# Antibody Fv variants against ExbD/TolR

The target is the biopolymer transport protein ExbD/TolR from Microseira wollei.

Target sequence: MTVTIDSQGELAVNRESIGLEALEGAVQKLRKPDQELLIVLNADKAVNHGQVVQVMDKLRRIEGAKLAIATQKP

Starting Fv, numbered sequentially along each chain: VH: EVQLVESGGGLVQPGGSLRLSCAASGFTFRNSYIHWVRKAPGKGLEWVARIRIKSGSTRYADSVKGRFTISADTSKNTAYLQMNSLRAEDTAVYYCSREGNFQVVGLDYWGQGTLVTVSS VL: DIQMTQSPSSLSASVGDRVTITCRASQDIELFLAWYQEKPGKAPKLLIYSVNKLQSGVPSRFSGSRSGTDFTLTISSLQPEDFATYYCQQLPSYPLTFGQGTKVEIK

Predicted starting complex, target first:
């Protein structure tokens, strides 16, 4: 699944807009029992570093989640 | 500081059994995923099995399902591979490895391996 | 199952050469590809995870890239210690699978 942060700092899970506090619930809802939970984080280069850290911290709390950070160009 | 040490390899006849051990240190074993990967002579790496230590959840390669069992003992920080009904094609160096943390998606630390030879 | 097809199976190169190894996944694996180095008598070593992230202690001459389901490991200037066998591995789908390996030899 893909978590995105656009150039305006807006967060989405698989293209559906979500607030930071709802992120864990949205990811858990998409979790499949026979698959590892692998998350791609795609953050716009202009996004505040602190926001990226906050998103990563939320995702880290999800049991068994693994994260790959996509490289982005401006 | 992270160490994985395999033991229990040896020579065994077809149809025989062996139990491999993977002694772990330098990390929180209970929160880790332990894998077995093997390398047969003249061949590449082949993933064999994985255990999530905390839940006990396991996964196996099709080539070993029903014959091999991965397990762990958290009081000893040790994972095991019970290998039954061994075949000549199971001859390999067996490595245990640890799956990386949240952002390191890969097998980031490996033991030095233990040789299993299945031969009559 | 996801097959990882690695090419070439072997190559010969000189110190200082640029070396490129490719790996193709039979299905989409997103960014969940790792590269390993194996030397005779030693355990495999993680070089690169998530396509292009270097594991701690890995020299910057190693790099990775992706185009769709095609993945590339590049060594920008081959060193004597880089003569080894290299493997790609996919992680999203069980069974986990490796490419068949690429042996890099001294010319």
């Amino acid at each position: 699944m893909t978590v995105t942060i656009d150039s305006q700092g807006e967060l989405a899970v698989n293209r559906e807009s979500i607030g930071l506090e709802a992120l864990e619930g949205a990811v858990q809802k998409l979790r499949k029992p026979d698959q590892e939970l692998l998350i791609v984080l795609n953050a716009d280069k202009a996004v505040n570093h602190g926001q990226v850290v906050q998103v990563m911290d939320k995702l880290r709390r999800i049991e068994g989640a693994k994260l790959a950070i996509a490289t982005q160009k401006p | 500081e992270v160490q994985l040490v395999e033991s229990g390899g040896g020579l065994v006849q077809p149809g025989g059994s062996l139990r491999l051990s993977c002694a772990a240190s330098g990390f929180t074993f209970r929160n880790s995923y332990i894998h077995w990967v093997r390398k047969a002579p003249g061949k590449g790496l082949e993933w064999v099995a994985r255990i999530r230590i905390k839940s006990g959840s396991t996964r196996y390669a099709d080539s070993v399902k029903g014959r091999f069992t991965i397990s762990a003992d958290t009081s000893k920080n040790t994972a095991y591979l019970q290998m039954n009904s061994l075949r000549a094609e199971d001859t390999a160096v067996y490595y245990c490895s640890r799956e990386g943390n949240f952002q390191v998606v890969g097998l980031d630390y490996w033991g030095q391996g233990t040789l299993v030879t299945v031969s009559s | 199952d996801i097959q990882m097809t690695q090419s070439p199976s072997s190559l010969s190169a000189s110190v200082g050469d640029r070396v490129t190894i490719t790996c193709r996944a039979s299905q989409d694996i997103e960014l969940f590809l790792a590269w390993y180095q194996e030397k005779p008598g030693k355990a495999p070593k993680l070089l690169i995870y998530s396509v292009n992230k270097l594991q701690s202690g890995v020299p910057s001459r190693f790099s990775g890239s992706r185009s769709g389901t095609d993945f590339t490991l590049t060594i920008s200037s081959l060193q004597p210690e880089d003569f080894a066998t290299y493997y790609c591995q996919q992680l999203p789908s069980y069974p986990l699978t490796f490419g068949q390996g690429t042996k890099v030899e001294i010319k």

All structures here are computer models, and effects on binding are predicted from them, not measured.

## 1. Heavy G100R

Heavy Gly100, in CDR-H3, hydrogen-bonds through its backbone to target Lys66. Predicted binding with G100R improves, and the variant becomes the best design so far.

The arginine has no stable contact with the target. Elsewhere, heavy Arg59 gains a salt bridge to target Glu36, heavy Phe102 reaches target Met56, and heavy Val104 meets target Lys66. Heavy Arg52 no longer sits near the like-charged target Arg31, while light Leu31 loses target Ala68. The benefit is probably indirect, perhaps a change in how the loops settle.

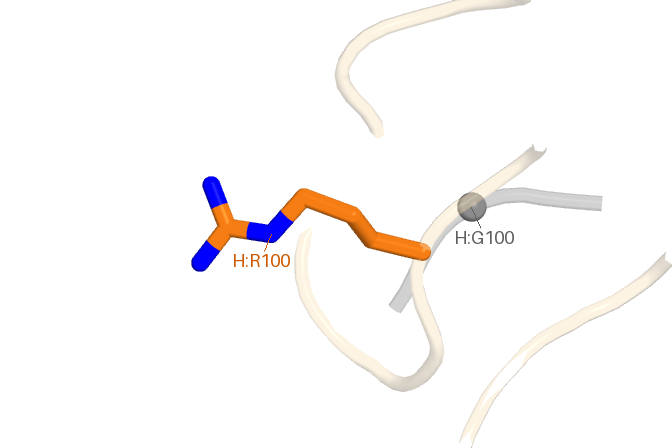
Heavy G100R, with the old side chain in gray and the new one in orange; target residues, blue in close-ups, are too distant to appear here. Throughout, dashed lines are the polar contacts of just the one model drawn; the discussion ignores those that don't recur across predictions.

## 2. Heavy F102Y

Heavy Phe102, in CDR-H3, lies against target Met56, Leu59 and Arg60 on a helix, plus Ala65 and Leu67. It also shares a backbone hydrogen bond with target Leu67. In the F102Y variant, the binder's modelled hold on the target is weaker, so phenylalanine stays.

Tyrosine keeps the backbone bond but packs only against target Arg60. Its hydroxyl probably suits this largely nonpolar site poorly.

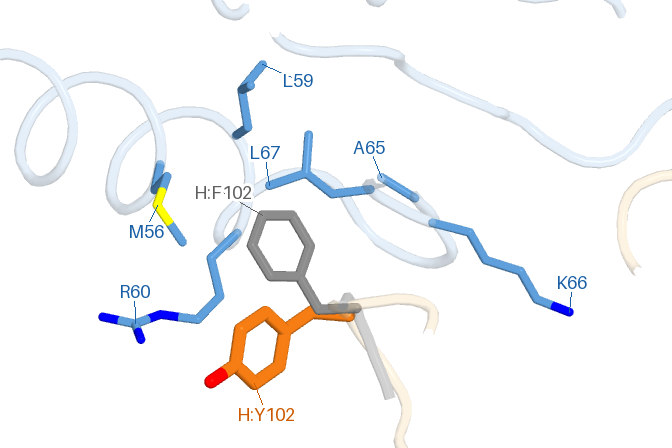
Heavy F102Y beside target Met56, Leu59, Arg60, Ala65 and Leu67.

## 3. Heavy Y33T

Heavy Tyr33, in CDR-H1, rests against target Lys66. Predicted affinity for Y33T is compromised, and the swap is dropped.

Threonine makes no lasting contact, probably because it is too short to reach the lysine. Heavy Arg52 also loses its salt bridge to target Glu63 and ends up near the positive charge of target Lys66.

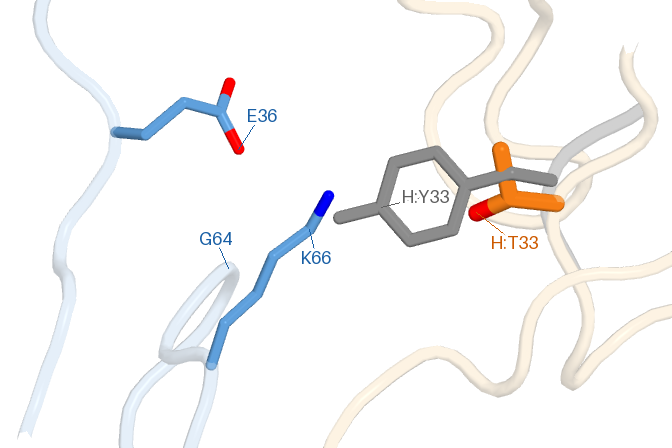
Heavy Y33T with target Glu36, Gly64 and Lys66.

## 4. Heavy F102W

This swap enlarges the ring of heavy Phe102, which sits between the target's helix and its strand residue Leu67. With F102W, the binder is predicted to bind much less tightly, and phenylalanine is retained.

Tryptophan keeps target Leu59, Arg60 and Leu67, along with the backbone bond, but loses Met56 and Ala65. Heavy Val104 also comes away from target Leu67. The double ring may be too bulky to seat fully.

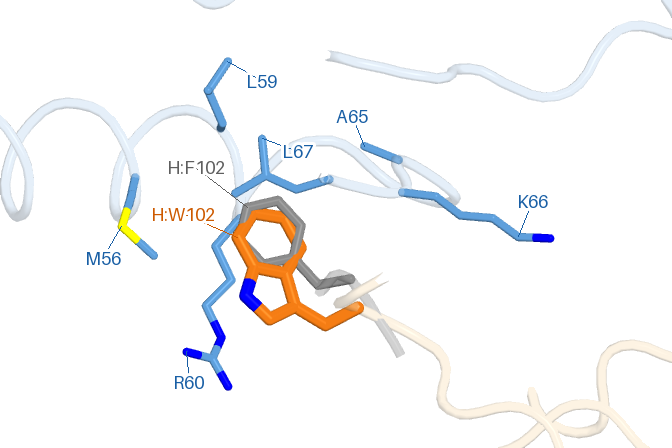
Heavy F102W among target Met56, Leu59, Arg60, Ala65 and Leu67.

## 5. Light L31F

Light Leu31, in CDR-L1, touches target Val40 and Ala70. Computed binding with L31F worsens, so leucine stays.

Phenylalanine keeps only the alanine contact. A flat, rigid ring seems to match these small nonpolar side chains less well than branched leucine does.

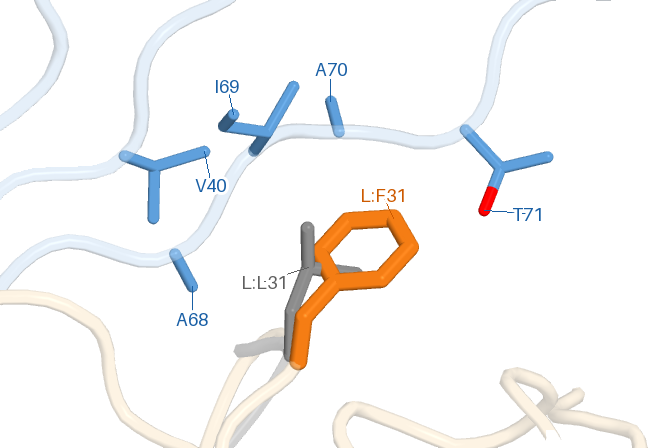
Light L31F near target Val40, Ala68, Ile69 and Ala70.

## 6. Heavy R52P/light F32Y

Heavy Arg52, in CDR-H2, forms a salt bridge with target Glu63. Light Phe32, in CDR-L1, covers target Leu38, Val40 and Ala68 on the strands. In the R52P/F32Y variant, the predicted hold on the target is far weaker, and neither swap is kept.

Proline has no steady partner on the target. Tyrosine preserves the packing and adds a hydrogen bond to the backbone of target Ile39, while light Tyr94 loses one to target Lys66. The missing salt bridge or proline's backbone constraint could be responsible, but the two swaps are not tested separately.

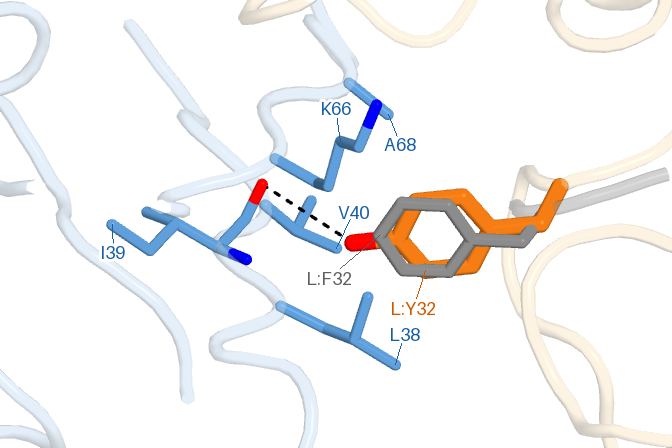
Light F32Y with target Leu38, Ile39, Val40, Lys66 and Ala68.

## 7. Light N52D/P92G

Light Asn52, in CDR-L2, hydrogen-bonds to target Thr71, and light Pro92, in CDR-L3, leans on target Leu38. Predicted affinity for N52D/P92G is improved, and both swaps join heavy G100R in the best design so far.

Aspartate keeps the hydrogen bond, whereas glycine only grazes the leucine. Heavy Arg59 gains a hydrogen bond to the backbone of target Asp34, and light Leu31 regains target Ala68. Heavy Phe102 loses target Met56, and heavy Val104 loses target Leu67. The interface may settle differently as a whole, and neither swap can be credited alone.

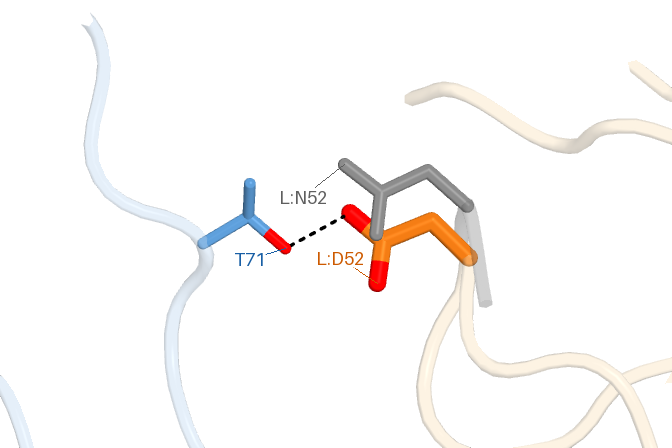
Light N52D next to target Thr71.

## 8. Light D52H

Histidine replaces light Asp52, a hydrogen-bond partner of target Thr71. With D52H, the binder appears in the model to bind less tightly, so aspartate stays.

Histidine finds no stable contact, and neighbouring light Lys53 also loses its bond to target Thr71. Light Leu31 loses target Val40, although heavy Phe102 recovers target Met56. A compact polar side chain probably supports the bonds around the threonine better than a ring does.

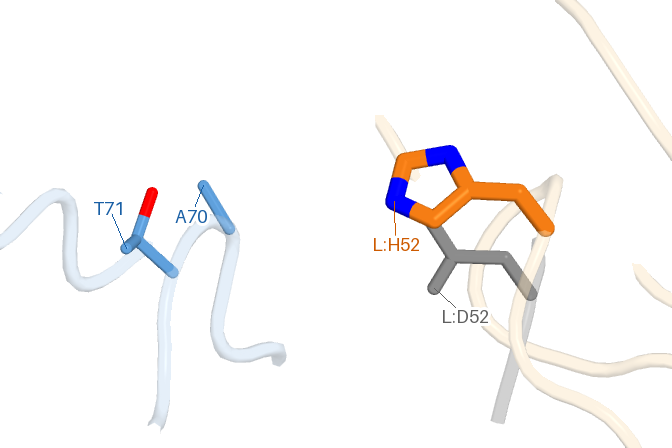
Light D52H with target Ala70 and Thr71.

## 9. Heavy Y33F/S55L

Heavy Tyr33 lies against target Lys66, while heavy Ser55, in CDR-H2, just brushes target Glu63. Predicted binding with Y33F/S55L worsens sharply, and both swaps are dropped.

Phenylalanine still meets the lysine, and leucine now presses against the glutamate, so the contacts do not readily explain the drop. Removing the tyrosine hydroxyl or placing a greasy group beside a charge could each be costly.

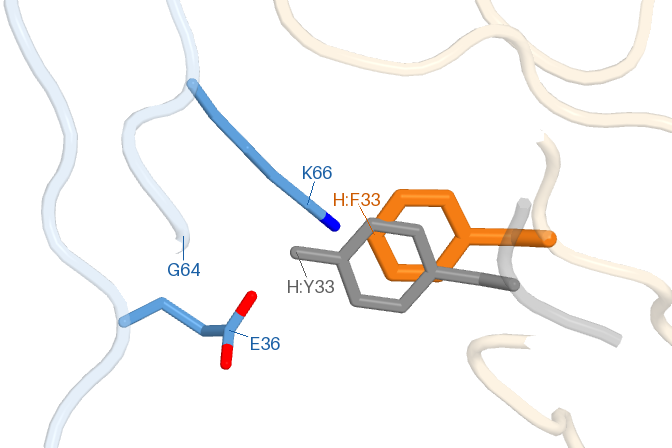
Heavy Y33F near target Glu36, Gly64 and Lys66.

## 10. Heavy F102L

In the best design so far, heavy Phe102 contacts target Leu59, Arg60, Ala65 and Leu67. In the F102L variant, the computed hold on the target is much weaker, and the swap is set aside.

Leucine touches only target Arg60 and Leu67, and the backbone hydrogen bond disappears. A new hydrogen bond from heavy Tyr33 to target Glu36 does not compensate. The site seems to need phenylalanine's shape as well as its hydrophobicity.

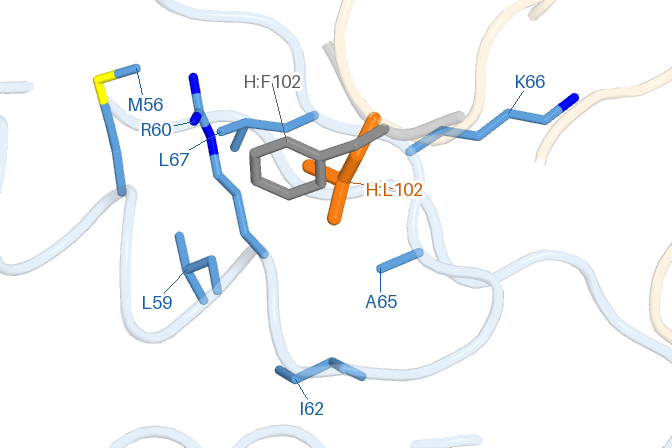
Heavy F102L among target Met56, Leu59, Arg60, Ile62, Ala65 and Leu67.

## 11. Light K53L

Light Lys53, in CDR-L2, hydrogen-bonds to target Thr71 and the backbone of target Ile69. Expected affinity for K53L is reduced, so lysine remains.

Leucine rests against the threonine, but its side chain can form neither bond, which likely explains the cost. Heavy Arg59 also loses its bond to target Asp34, while heavy Phe102 regains target Met56.

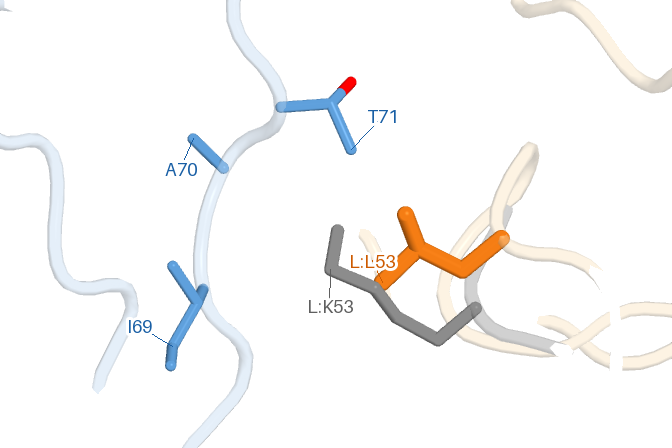
Light K53L beside target Ile69, Ala70 and Thr71.

## 12. Heavy Q103L

Heavy Gln103, in CDR-H3, makes only glancing contact with target Met56, Arg60, Leu67 and Ile69. With Q103L, the binder is predicted to bind about as tightly, and the best design so far is unchanged.

Leucine packs against target Met56 and Ile69. The added nonpolar contact brings no clear benefit, suggesting that this position is peripheral.

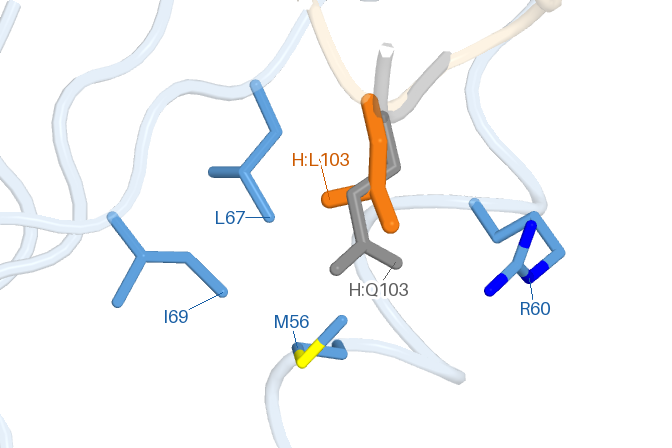
Heavy Q103L with target Met56, Arg60, Leu67 and Ile69.

## 13. Heavy G106A

Heavy Gly106, in CDR-H3, has no persistent contact with the target. Modelled binding with G106A improves, and the swap is carried into the best design so far.

Alanine has no such contact either, so the contacts leave the gain unexplained. Being less flexible than glycine, it may steady the loop that presents heavy Phe102.

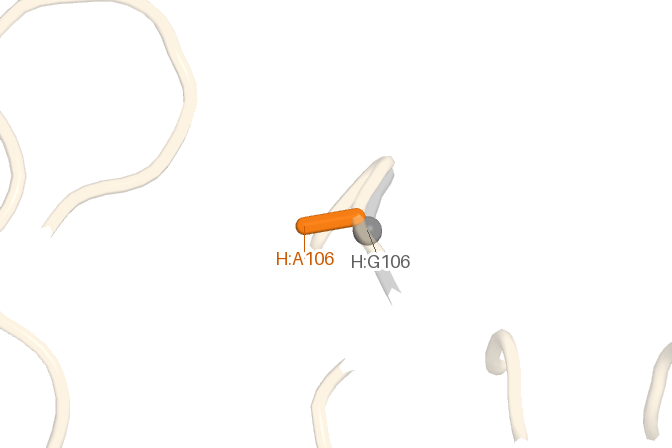
Heavy G106A, with no target residue near enough to be shown.

## 14. Heavy Y33W

Tryptophan replaces heavy Tyr33, whose side chain meets target Lys66. In the Y33W variant, the predicted hold on the target is far weaker, so tyrosine stays.

Tryptophan keeps the lysine contact and adds target Gly64. Heavy Arg52 trades its salt bridge with target Glu63 for one with Glu36, bonds to the backbone of target Gly64, and approaches the like-charged target Arg31. The larger ring may push this arginine into a less favorable setting.

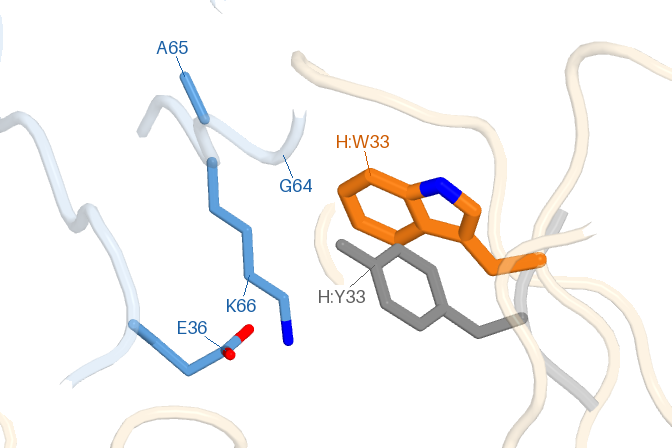
Heavy Y33W near target Glu36, Gly64, Ala65 and Lys66.

## 15. Light E30M

Light Glu30, in CDR-L1, touches target Val40. Predicted affinity for E30M is essentially unaltered, and glutamate is kept.

Methionine reaches target Leu38 as well as Val40. The position probably lies at the rim of this nonpolar patch, where either side chain is tolerated.

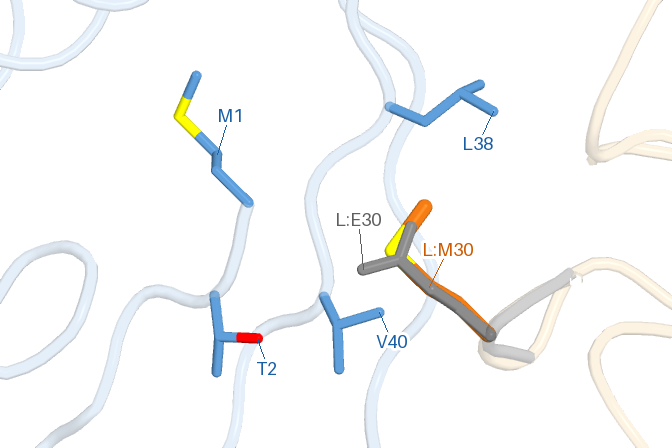
Light E30M with target Met1, Thr2, Leu38 and Val40.

## The resulting design

The best design overall carries heavy G100R/G106A and light N52D/P92G. It is predicted to bind far better than the starting Fv, and its interface is modelled with confidence.

Final Fv: VH: EVQLVESGGGLVQPGGSLRLSCAASGFTFRNSYIHWVRKAPGKGLEWVARIRIKSGSTRYADSVKGRFTISADTSKNTAYLQMNSLRAEDTAVYYCSRERNFQVVALDYWGQGTLVTVSS VL: DIQMTQSPSSLSASVGDRVTITCRASQDIELFLAWYQEKPGKAPKLLIYSVDKLQSGVPSRFSGSRSGTDFTLTISSLQPEDFATYYCQQLGSYPLTFGQGTKVEIK

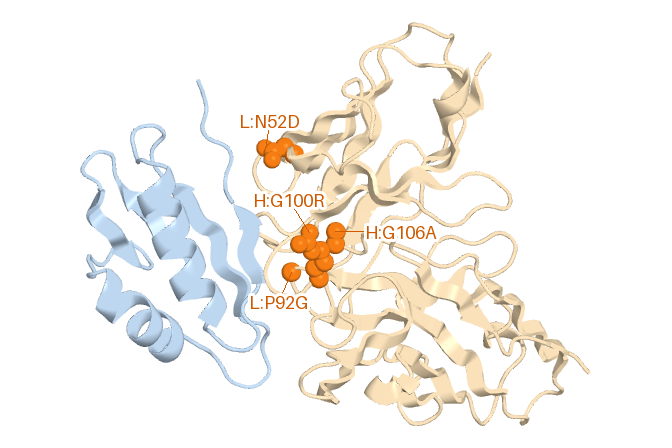
The whole final complex, with the target in pale blue, the binder in pale orange and the side chains that differ from the start as orange spheres.

## What this target wants from a binder

The predictions favor phenylalanine at heavy 102, fitted against the target's helix and paired through its backbone with target Leu67. Tyrosine does worse there, and tryptophan and leucine much worse. On the target's strands, Leu38, Val40 and Ala68 are covered by nonpolar light Leu31 and Phe32, with leucine preferred over phenylalanine at light 31.

Around this core, the models favor polar partners. Heavy Tyr33 and Glu99 meet target Lys66, while heavy Arg50 and Arg52 pair with target Glu36 and Glu63. Light Asp52 and Lys53 supply hydrogen bonds around target Thr71. Arginine at heavy 100 and alanine at heavy 106 are both favored over glycine, apparently through indirect effects.

The predictions argue against making heavy Tyr33 much smaller or larger, replacing the CDR-L2 hydrogen bonds with packing, and bringing heavy Arg52 near the target's positive charges. Extra hydrophobic contact at heavy 103 or light 30 offers no clear predicted gain.